# Fitting a nanobody to the helices of HEPPS_02230

How do you cover a protein's greasy patches when charged side chains lie right beside them? Burying hydrocarbon is favorable, but stripping water from a charge is costly unless a partner takes its place. We meet this problem on a largely helical surface of the UPF0122 protein HEPPS_02230, from Candidatus Hepatoplasma crinochetorum. Every structure and binding outcome here is computed, not measured.

Our target: MNIKKINKLSKLTKYFDLYKLLLTEKQQQLFELYYFKDYSLTEIASFHNVSRTSVYDILKTAERNLVDLENKLKLNEINEELIKLIDKIEDKKLRDDFFNLLKKY

Our starting nanobody: QVQLVESGGGSVQAGGSLRLSCAASGSTLSIYLMGWFRQAPGKEREGVAALIVKYGITYYADSVKGRFTVSLDNAKNTVYLQMNSLKPEDTALYYCAAVYEASFDDNNGDGVNYWGQGTQVTVSA

Backbone model:
Amino acid sequence: MNIKKINKLSKLTKYFDLYKLLLTEKQQQLFELYYFKDYSLTEIASFHNVSRTSVYDILKTAERNLVDLENKLKLNEINEELIKLIDKIEDKKLRDDFFNLLKKY
Amino acid sequence: QVQLVESGGGSVQAGGSLRLSCAASGSTLSIYLMGWFRQAPGKEREGVAALIVKYGITYYADSVKGRFTVSLDNAKNTVYLQMNSLKPEDTALYYCAAVYEASFDDNNGDGVNYWGQGTQVTVSA
Repeated sequence: MNIKKINKLSKLTKYFDLYKLLLTEKQQQLFELYYFKDYSLTEIASFHNVSRTSVYDILKTAERNLVDLENKLKLNEINEELIKLIDKIEDKKLRDDFFNLLKKY
Repeated sequence: QVQLVESGGGSVQAGGSLRLSCAASGSTLSIYLMGWFRQAPGKEREGVAALIVKYGITYYADSVKGRFTVSLDNAKNTVYLQMNSLKPEDTALYYCAAVYEASFDDNNGDGVNYWGQGTQVTVSA
């Protein structure tokens, strides 16, 4: 497997879950179609009556915005550190409660 | 504190099929990615297939594309590896892996948070 590709996609999807409401509605919609629904740039362009290049540019801007938001806000970094700490809790019920809280947000 | 239990390993002739299962229990809500690694004697452990749990997005090693399929039963917290058109070079100890971080090394499993005990797959000519 190509670890760089897996790690990039993993980061972008985690950042999207945290920050999607800070993107424009169009950026959200195109990101979901491309990354979660596996539509091609051409198919997305057809759905929205725009050029394939316009779809590509909007997706690249969305990706950059997600990376910039994480660089400033660090919510993903904080969540991953919290998971490490929560995993050390002996009480299974309490661990699950904390993981459910993280998953909610 | 996730436990991973593999099953479905065994011996099969070349061209045959096997289906591996990996049942996750414990604090499974933390799991972001589940996958399969394998290690043949004298070789380094390598990633075989992976799945992002929330979105069902799958990845495969080039050596198994078109022959292996990874899938998830969310209700049972169980990931499957359907292995078709098996070759003698697929002979290895297969490990289930679970990851909650955004990054790991698929060559040797650095960054993998939980490992199963492994299940042996043997493919005879």

Numbering runs sequentially along each chain, without an antibody scheme. Each candidate is built from, and compared with, the best so far, which we call the working design.

## Tyr55Arg/Ser103Asp

For this binder, Tyr55Arg/Ser103Asp is predicted to hinder binding. Tyr55, in CDR2, starts against target Thr13 and Phe36 and hydrogen-bonds to Asp17, while Ser103, in CDR3, only grazes target Asn7. The candidate cannot be placed reliably, so its contacts are unknown.

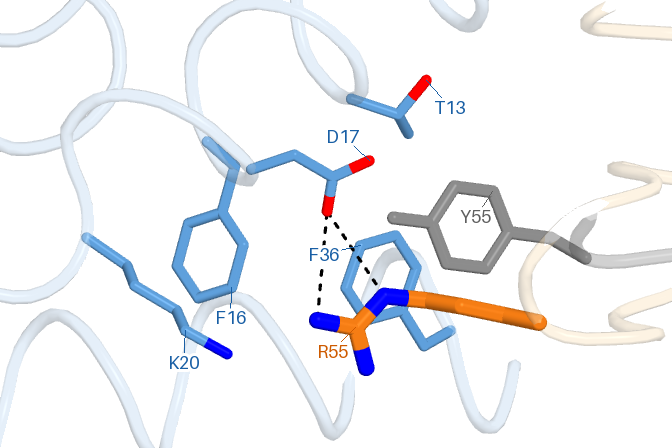
Tyr55Arg, with the old side chain gray, the new one orange, and target Thr13, Phe16, Asp17, Lys20 and Phe36 blue. Dashes in these pictures mark polar contacts in a single prediction; the text follows the consensus of the predictions, so the two can differ.

## Asp105Gly

With Asp105Gly, the binder is expected to bind about as tightly, so we keep aspartate. This CDR3 residue merely brushes target Ile3, and glycine finds no lasting partner. The nanobody shifts, trading some contacts with target Arg95 and Phe99 for others with Asp96, Ile6 and Ile3.

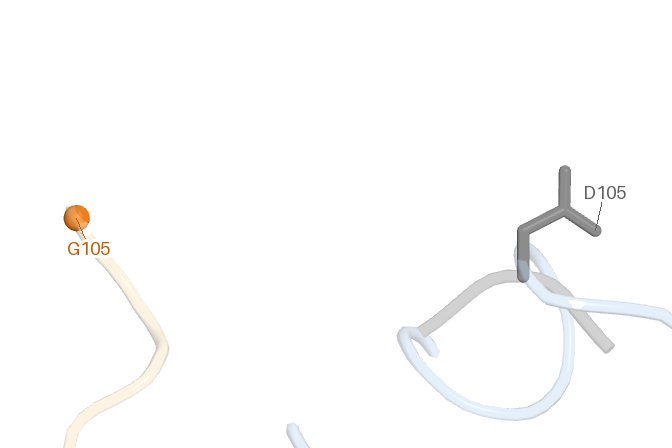
Asp105Gly, with the old binder overlaid on the new pose.

## Ser30Leu/Lys54His

Taken as a pair, Ser30Leu/Lys54His appears to disfavor binding in the model. Beforehand, Ser30 in CDR1 touches target Phe99, and Lys54 in CDR2 forms a salt bridge with target Asp17. Mostly neutral histidine may replace that charge poorly, but the new pose is too uncertain to tell.

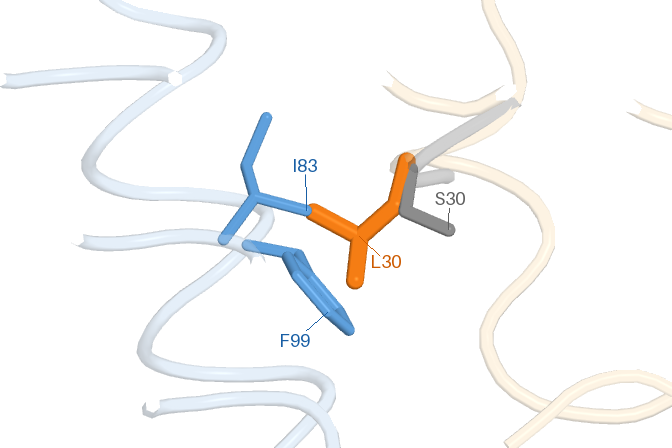
Ser30Leu overlaid on the earlier pose, beside target Ile83 and Phe99.

## Asp106Leu

The modelled complex bearing Asp106Leu is likely tighter, and this becomes the working design. In CDR3, aspartate lies against target Ile3. Leucine reaches both Ile3 and Ile6, and its backbone hydrogen-bonds to target Asn7. Hydrocarbon plausibly suits those isoleucines in this pose.

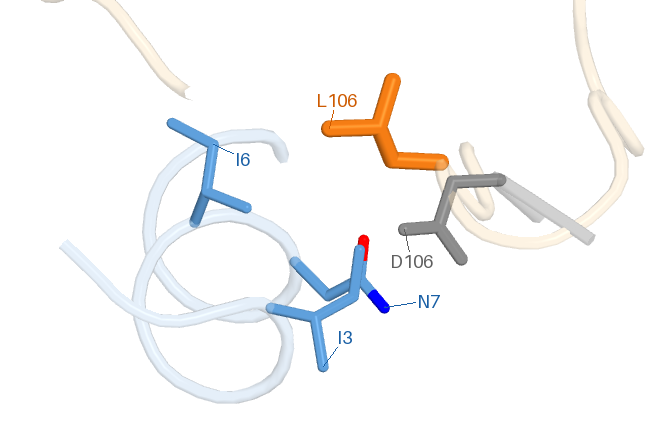
Asp106Leu near target Ile3, Ile6 and Asn7, with the old binder overlaid on the new pose.

## Leu29Phe/Ser30Val

Leu29Phe/Ser30Val is predicted to help binding, and we carry both CDR1 edits forward. Position 29 keeps target Phe99 and exchanges Asp96 for Lys103. Valine touches target Ile83 and Phe99, as serine does by this stage. Both edits may bury more nonpolar surface, though we cannot divide the credit here.

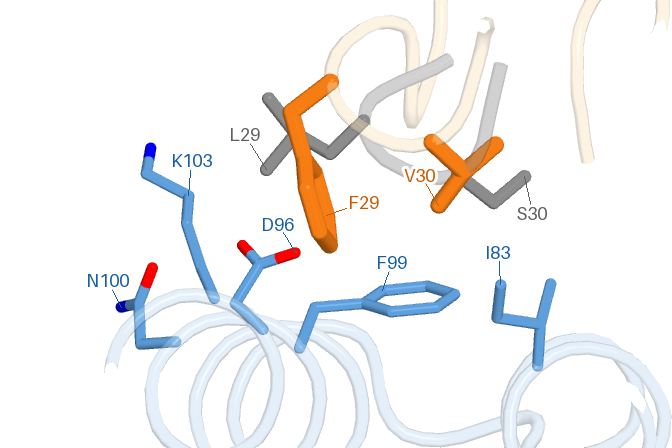
Leu29Phe/Ser30Val with target Ile83, Asp96, Phe99 and Lys103.

## Ile57Phe/Tyr100Lys

With Ile57Phe/Tyr100Lys, we expect far weaker binding. Ile57, in CDR2, rests on target Leu9 and Phe36. Tyr100, in CDR3, lies against target Glu80 and Ile83, its backbone bonded to Lys14. No trustworthy pose emerges to explain the loss.

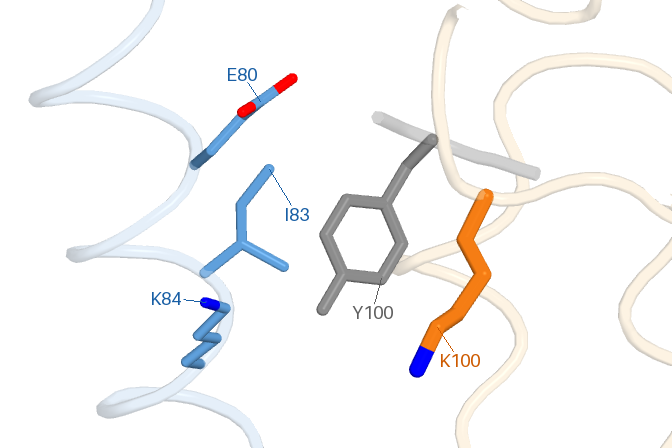
Tyr100Lys with target Glu80, Ile83 and Lys84.

## Glu101Gly/Leu106Asp

Taken together, Glu101Gly/Leu106Asp appears to favor binding in the model, and both CDR3 edits enter the working design. Glu101 forms a salt bridge with target Lys84 but sits close to the negative Glu80. Glycine removes both interactions and makes a backbone hydrogen bond to target Lys14.

Leu106 by now only skims the target, as does the restored aspartate. Relieved repulsion and a closer backbone fit could explain the gain, but neither edit is isolated.

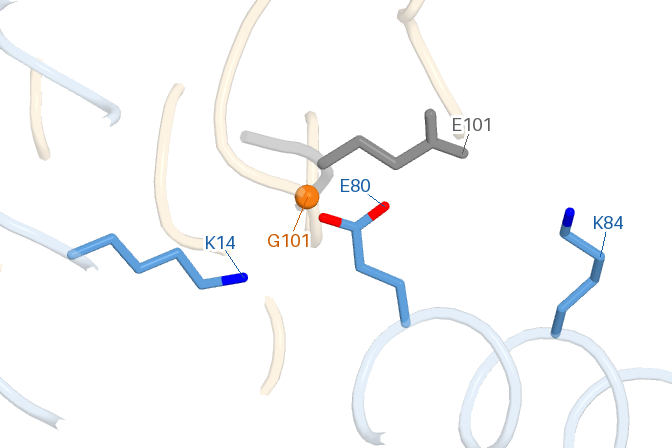
Glu101Gly with target Lys14, Glu80 and Lys84.

## Phe29Ser/Asn107Ser

The predicted complex bearing Phe29Ser/Asn107Ser is likely far looser. Serine at 29 keeps target Lys103 but loses Phe99, while position 107, in CDR3, has little contact either way. The missing aromatic packing is the likelier cause.

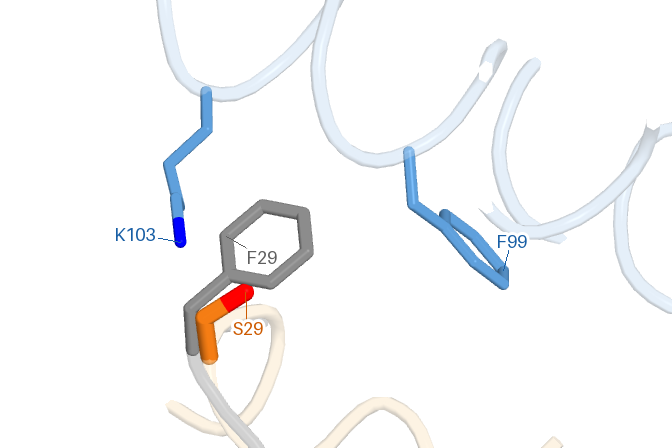
Phe29Ser with target Phe99 and Lys103.

## Val30Ile/Asn107Ser

Val30Ile/Asn107Ser is computed to be roughly binding-neutral, and we keep neither edit. Isoleucine covers target Ile83 and Phe99 as valine does, and position 107 stays peripheral. That Asn107Ser is tolerated here strengthens our suspicion of Phe29Ser.

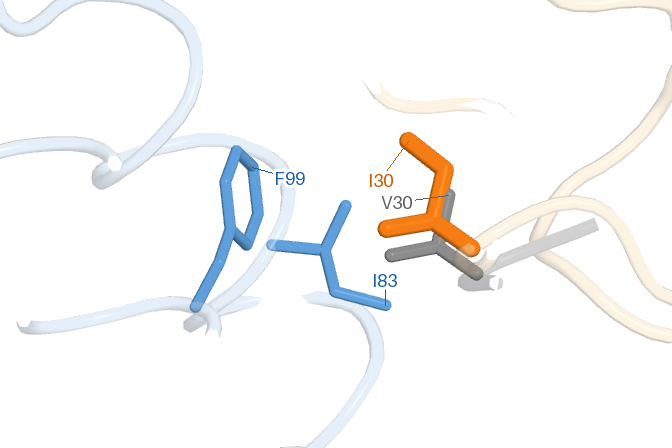
Val30Ile with target Ile83 and Phe99.

## Phe29Val/Tyr32Met

With Phe29Val/Tyr32Met, the binder is expected to bind far less tightly. Valine at 29, like serine, misses target Phe99. Tyr32, also in CDR1, spans target Ser10, Thr13 and Lys14, hydrogen-bonding to Thr13 and the Lys14 backbone. Methionine retains only the packing against Lys14, so either lost ring could matter.

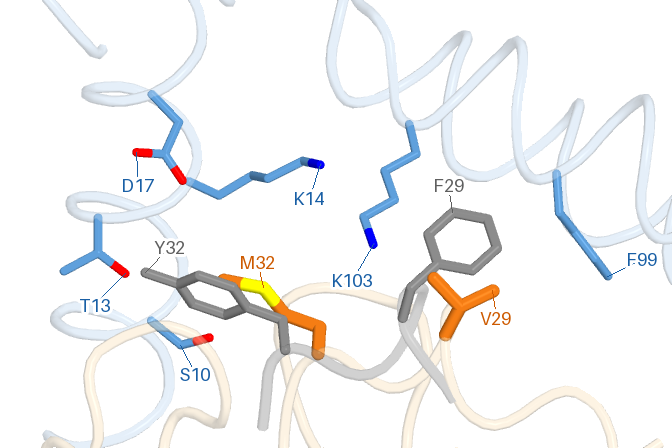
Phe29Val/Tyr32Met with target Ser10, Thr13, Lys14, Phe99 and Lys103.

## Tyr32Phe/Tyr55Asp

As a pair, Tyr32Phe/Tyr55Asp appears to strongly disfavor predicted binding. Phenylalanine still meets target Ser10 and Lys14 but, lacking a hydroxyl, loses both hydrogen bonds. Aspartate at 55 gives up tyrosine's contacts and brings a negative charge near target Asp17. Both changes are plausibly costly.

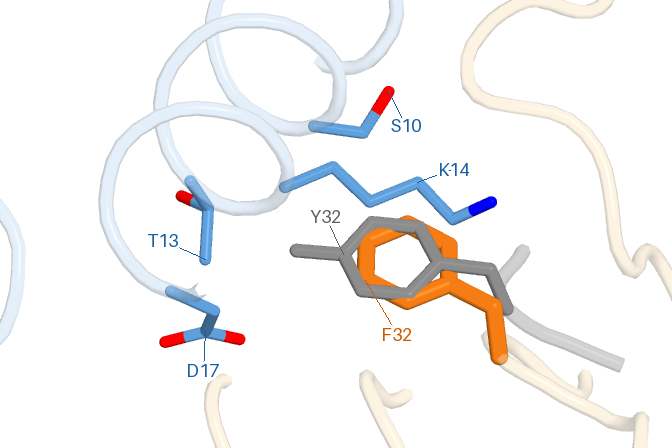
Tyr32Phe with target Ser10, Thr13, Lys14 and Asp17.

## Val30Ser

The modelled complex bearing Val30Ser is likely looser. Serine keeps target Ile83 but lets go of Phe99, and CDR3 loses backbone hydrogen bonds. This lone reversion suggests that valine contributes in its own right, probably by fitting the nonpolar patch.

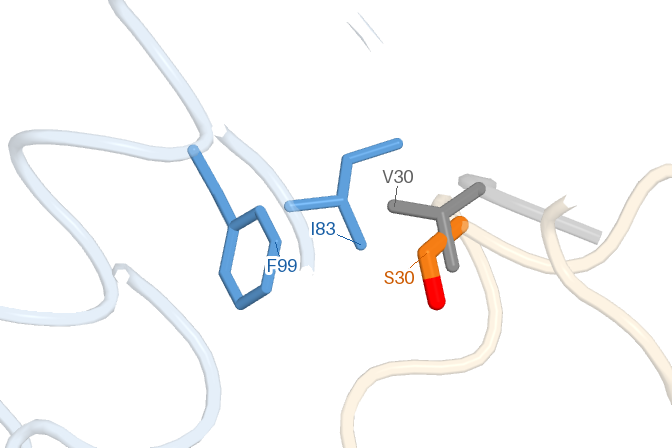
Val30Ser with target Ile83 and Phe99.

## Lys54Arg/Tyr100Leu

Lys54Arg/Tyr100Leu is predicted to hinder binding severely. Arginine preserves the salt bridge to target Asp17, though not the packing. Leucine holds target Ile83 but loses Glu80, Lys84 and the backbone bond to Lys14. The contacts point toward position 100 without clearing arginine.

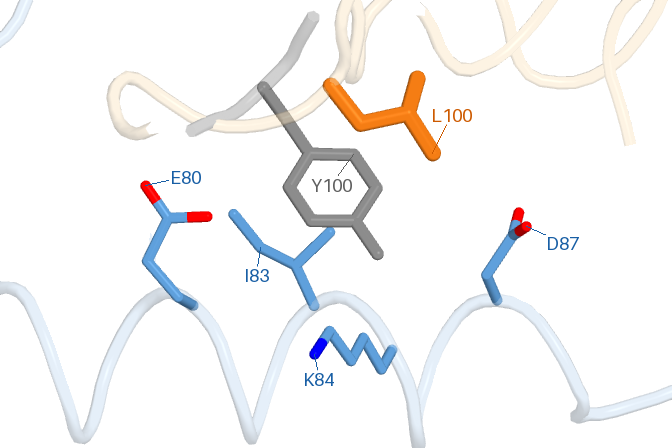
Tyr100Leu with target Glu80, Ile83, Lys84 and Asp87.

## Tyr55Arg/Asp105His

With Tyr55Arg/Asp105His, we expect weaker binding. Arginine pairs with target Asp17 and keeps Phe36, but leaves Thr13 and approaches the positive Lys20. Histidine at 105 loses the backbone bond to target Asn7. The new salt bridge apparently cannot repay these costs.

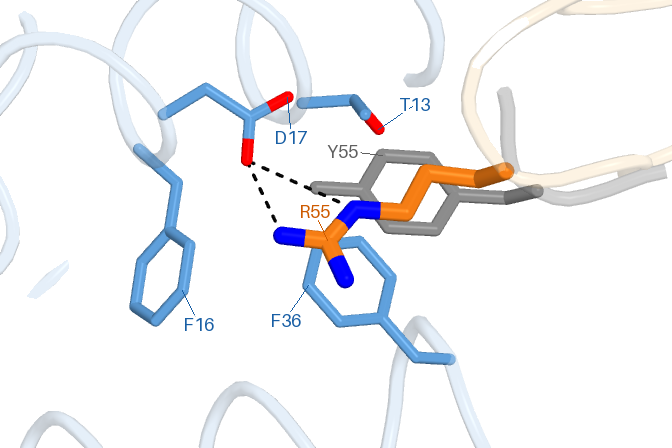
Tyr55Arg with target Thr13, Phe16, Asp17 and Phe36.

## Ile57Phe

Taken on its own, Ile57Phe appears to disfavor binding in the model. Isoleucine now only grazes target Leu9, Tyr35 and Phe36, whereas phenylalanine settles against Phe36. Elsewhere, binder Ala50 loses target Ile6, and binder Asp105 loses its bond to target Asn7. Perhaps the larger ring disturbs the wider fit.

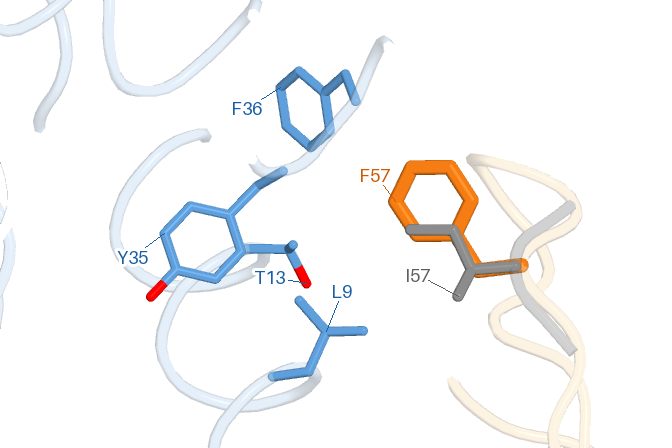
Ile57Phe with target Leu9, Thr13, Tyr35 and Phe36.

## Val30Tyr/Gly101Ile

The predicted complex bearing Val30Tyr/Gly101Ile is likely much looser. Tyrosine touches the same target residues as valine, Ile83 and Phe99. Isoleucine meets target Glu80 but forfeits glycine's backbone bond to Lys14. Added bulk at either position could be responsible.

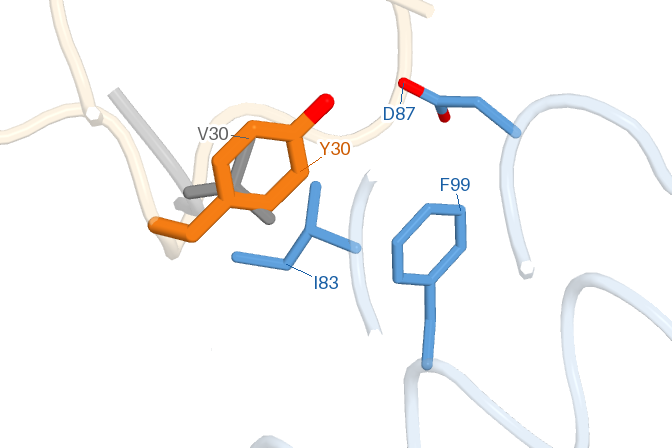
Val30Tyr with target Ile83, Asp87 and Phe99.

## Ile52Leu/Ala102Ser

Ile52Leu/Ala102Ser is computed to hinder binding greatly. In CDR2, leucine keeps target Ser10 but trades Ile6 and Leu9 for Thr13. In CDR3, serine gains hydrogen bonds to target Asn76 and Glu80, while losing Lys14 and a backbone bond to Ser10. The added polar bonds seemingly cannot offset the lost contacts.

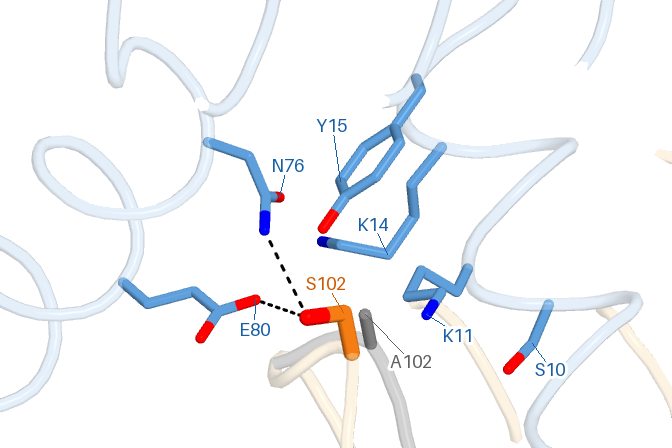
Ala102Ser with target Ser10, Lys11, Lys14, Asn76 and Glu80.

## What this target wants

The best design carries Leu29Phe/Ser30Val/Glu101Gly, with position 106 back at aspartate, and is predicted to bind far better than the start.

Its sequence: QVQLVESGGGSVQAGGSLRLSCAASGSTFVIYLMGWFRQAPGKEREGVAALIVKYGITYYADSVKGRFTVSLDNAKNTVYLQMNSLKPEDTALYYCAAVYGASFDDNNGDGVNYWGQGTQVTVSA

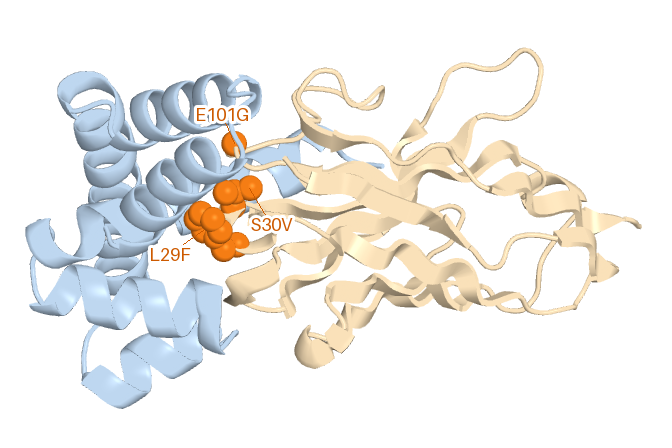
The final complex, with the target pale blue, the binder pale orange, and side chains that differ from the start as orange spheres.

The predictions favor nonpolar cover for target Phe99 and Ile83: an aromatic ring at binder position 29, and a beta-branched valine or isoleucine at 30. Along the target helix from Ser10 to Asp17, they favor binder Tyr32 and Tyr55, which combine packing with hydrogen bonds, and Lys54 for the salt bridge. Binder Ile52 covers the neighboring target Ile6 and Leu9.

In CDR3, the favored arrangement is Tyr100 against target Glu80, Ile83 and Lys84, followed by the small Gly101 and Ala102, whose backbones bond to the target. Many of these preferences come from paired edits and remain inferences.

The predictions argue against removing the aromatic rings, enlarging binder positions 57 or 101, and placing like charges beside target Asp17, Lys20 or Glu80. On this surface, they favor a new contact when it leaves the overall fit intact.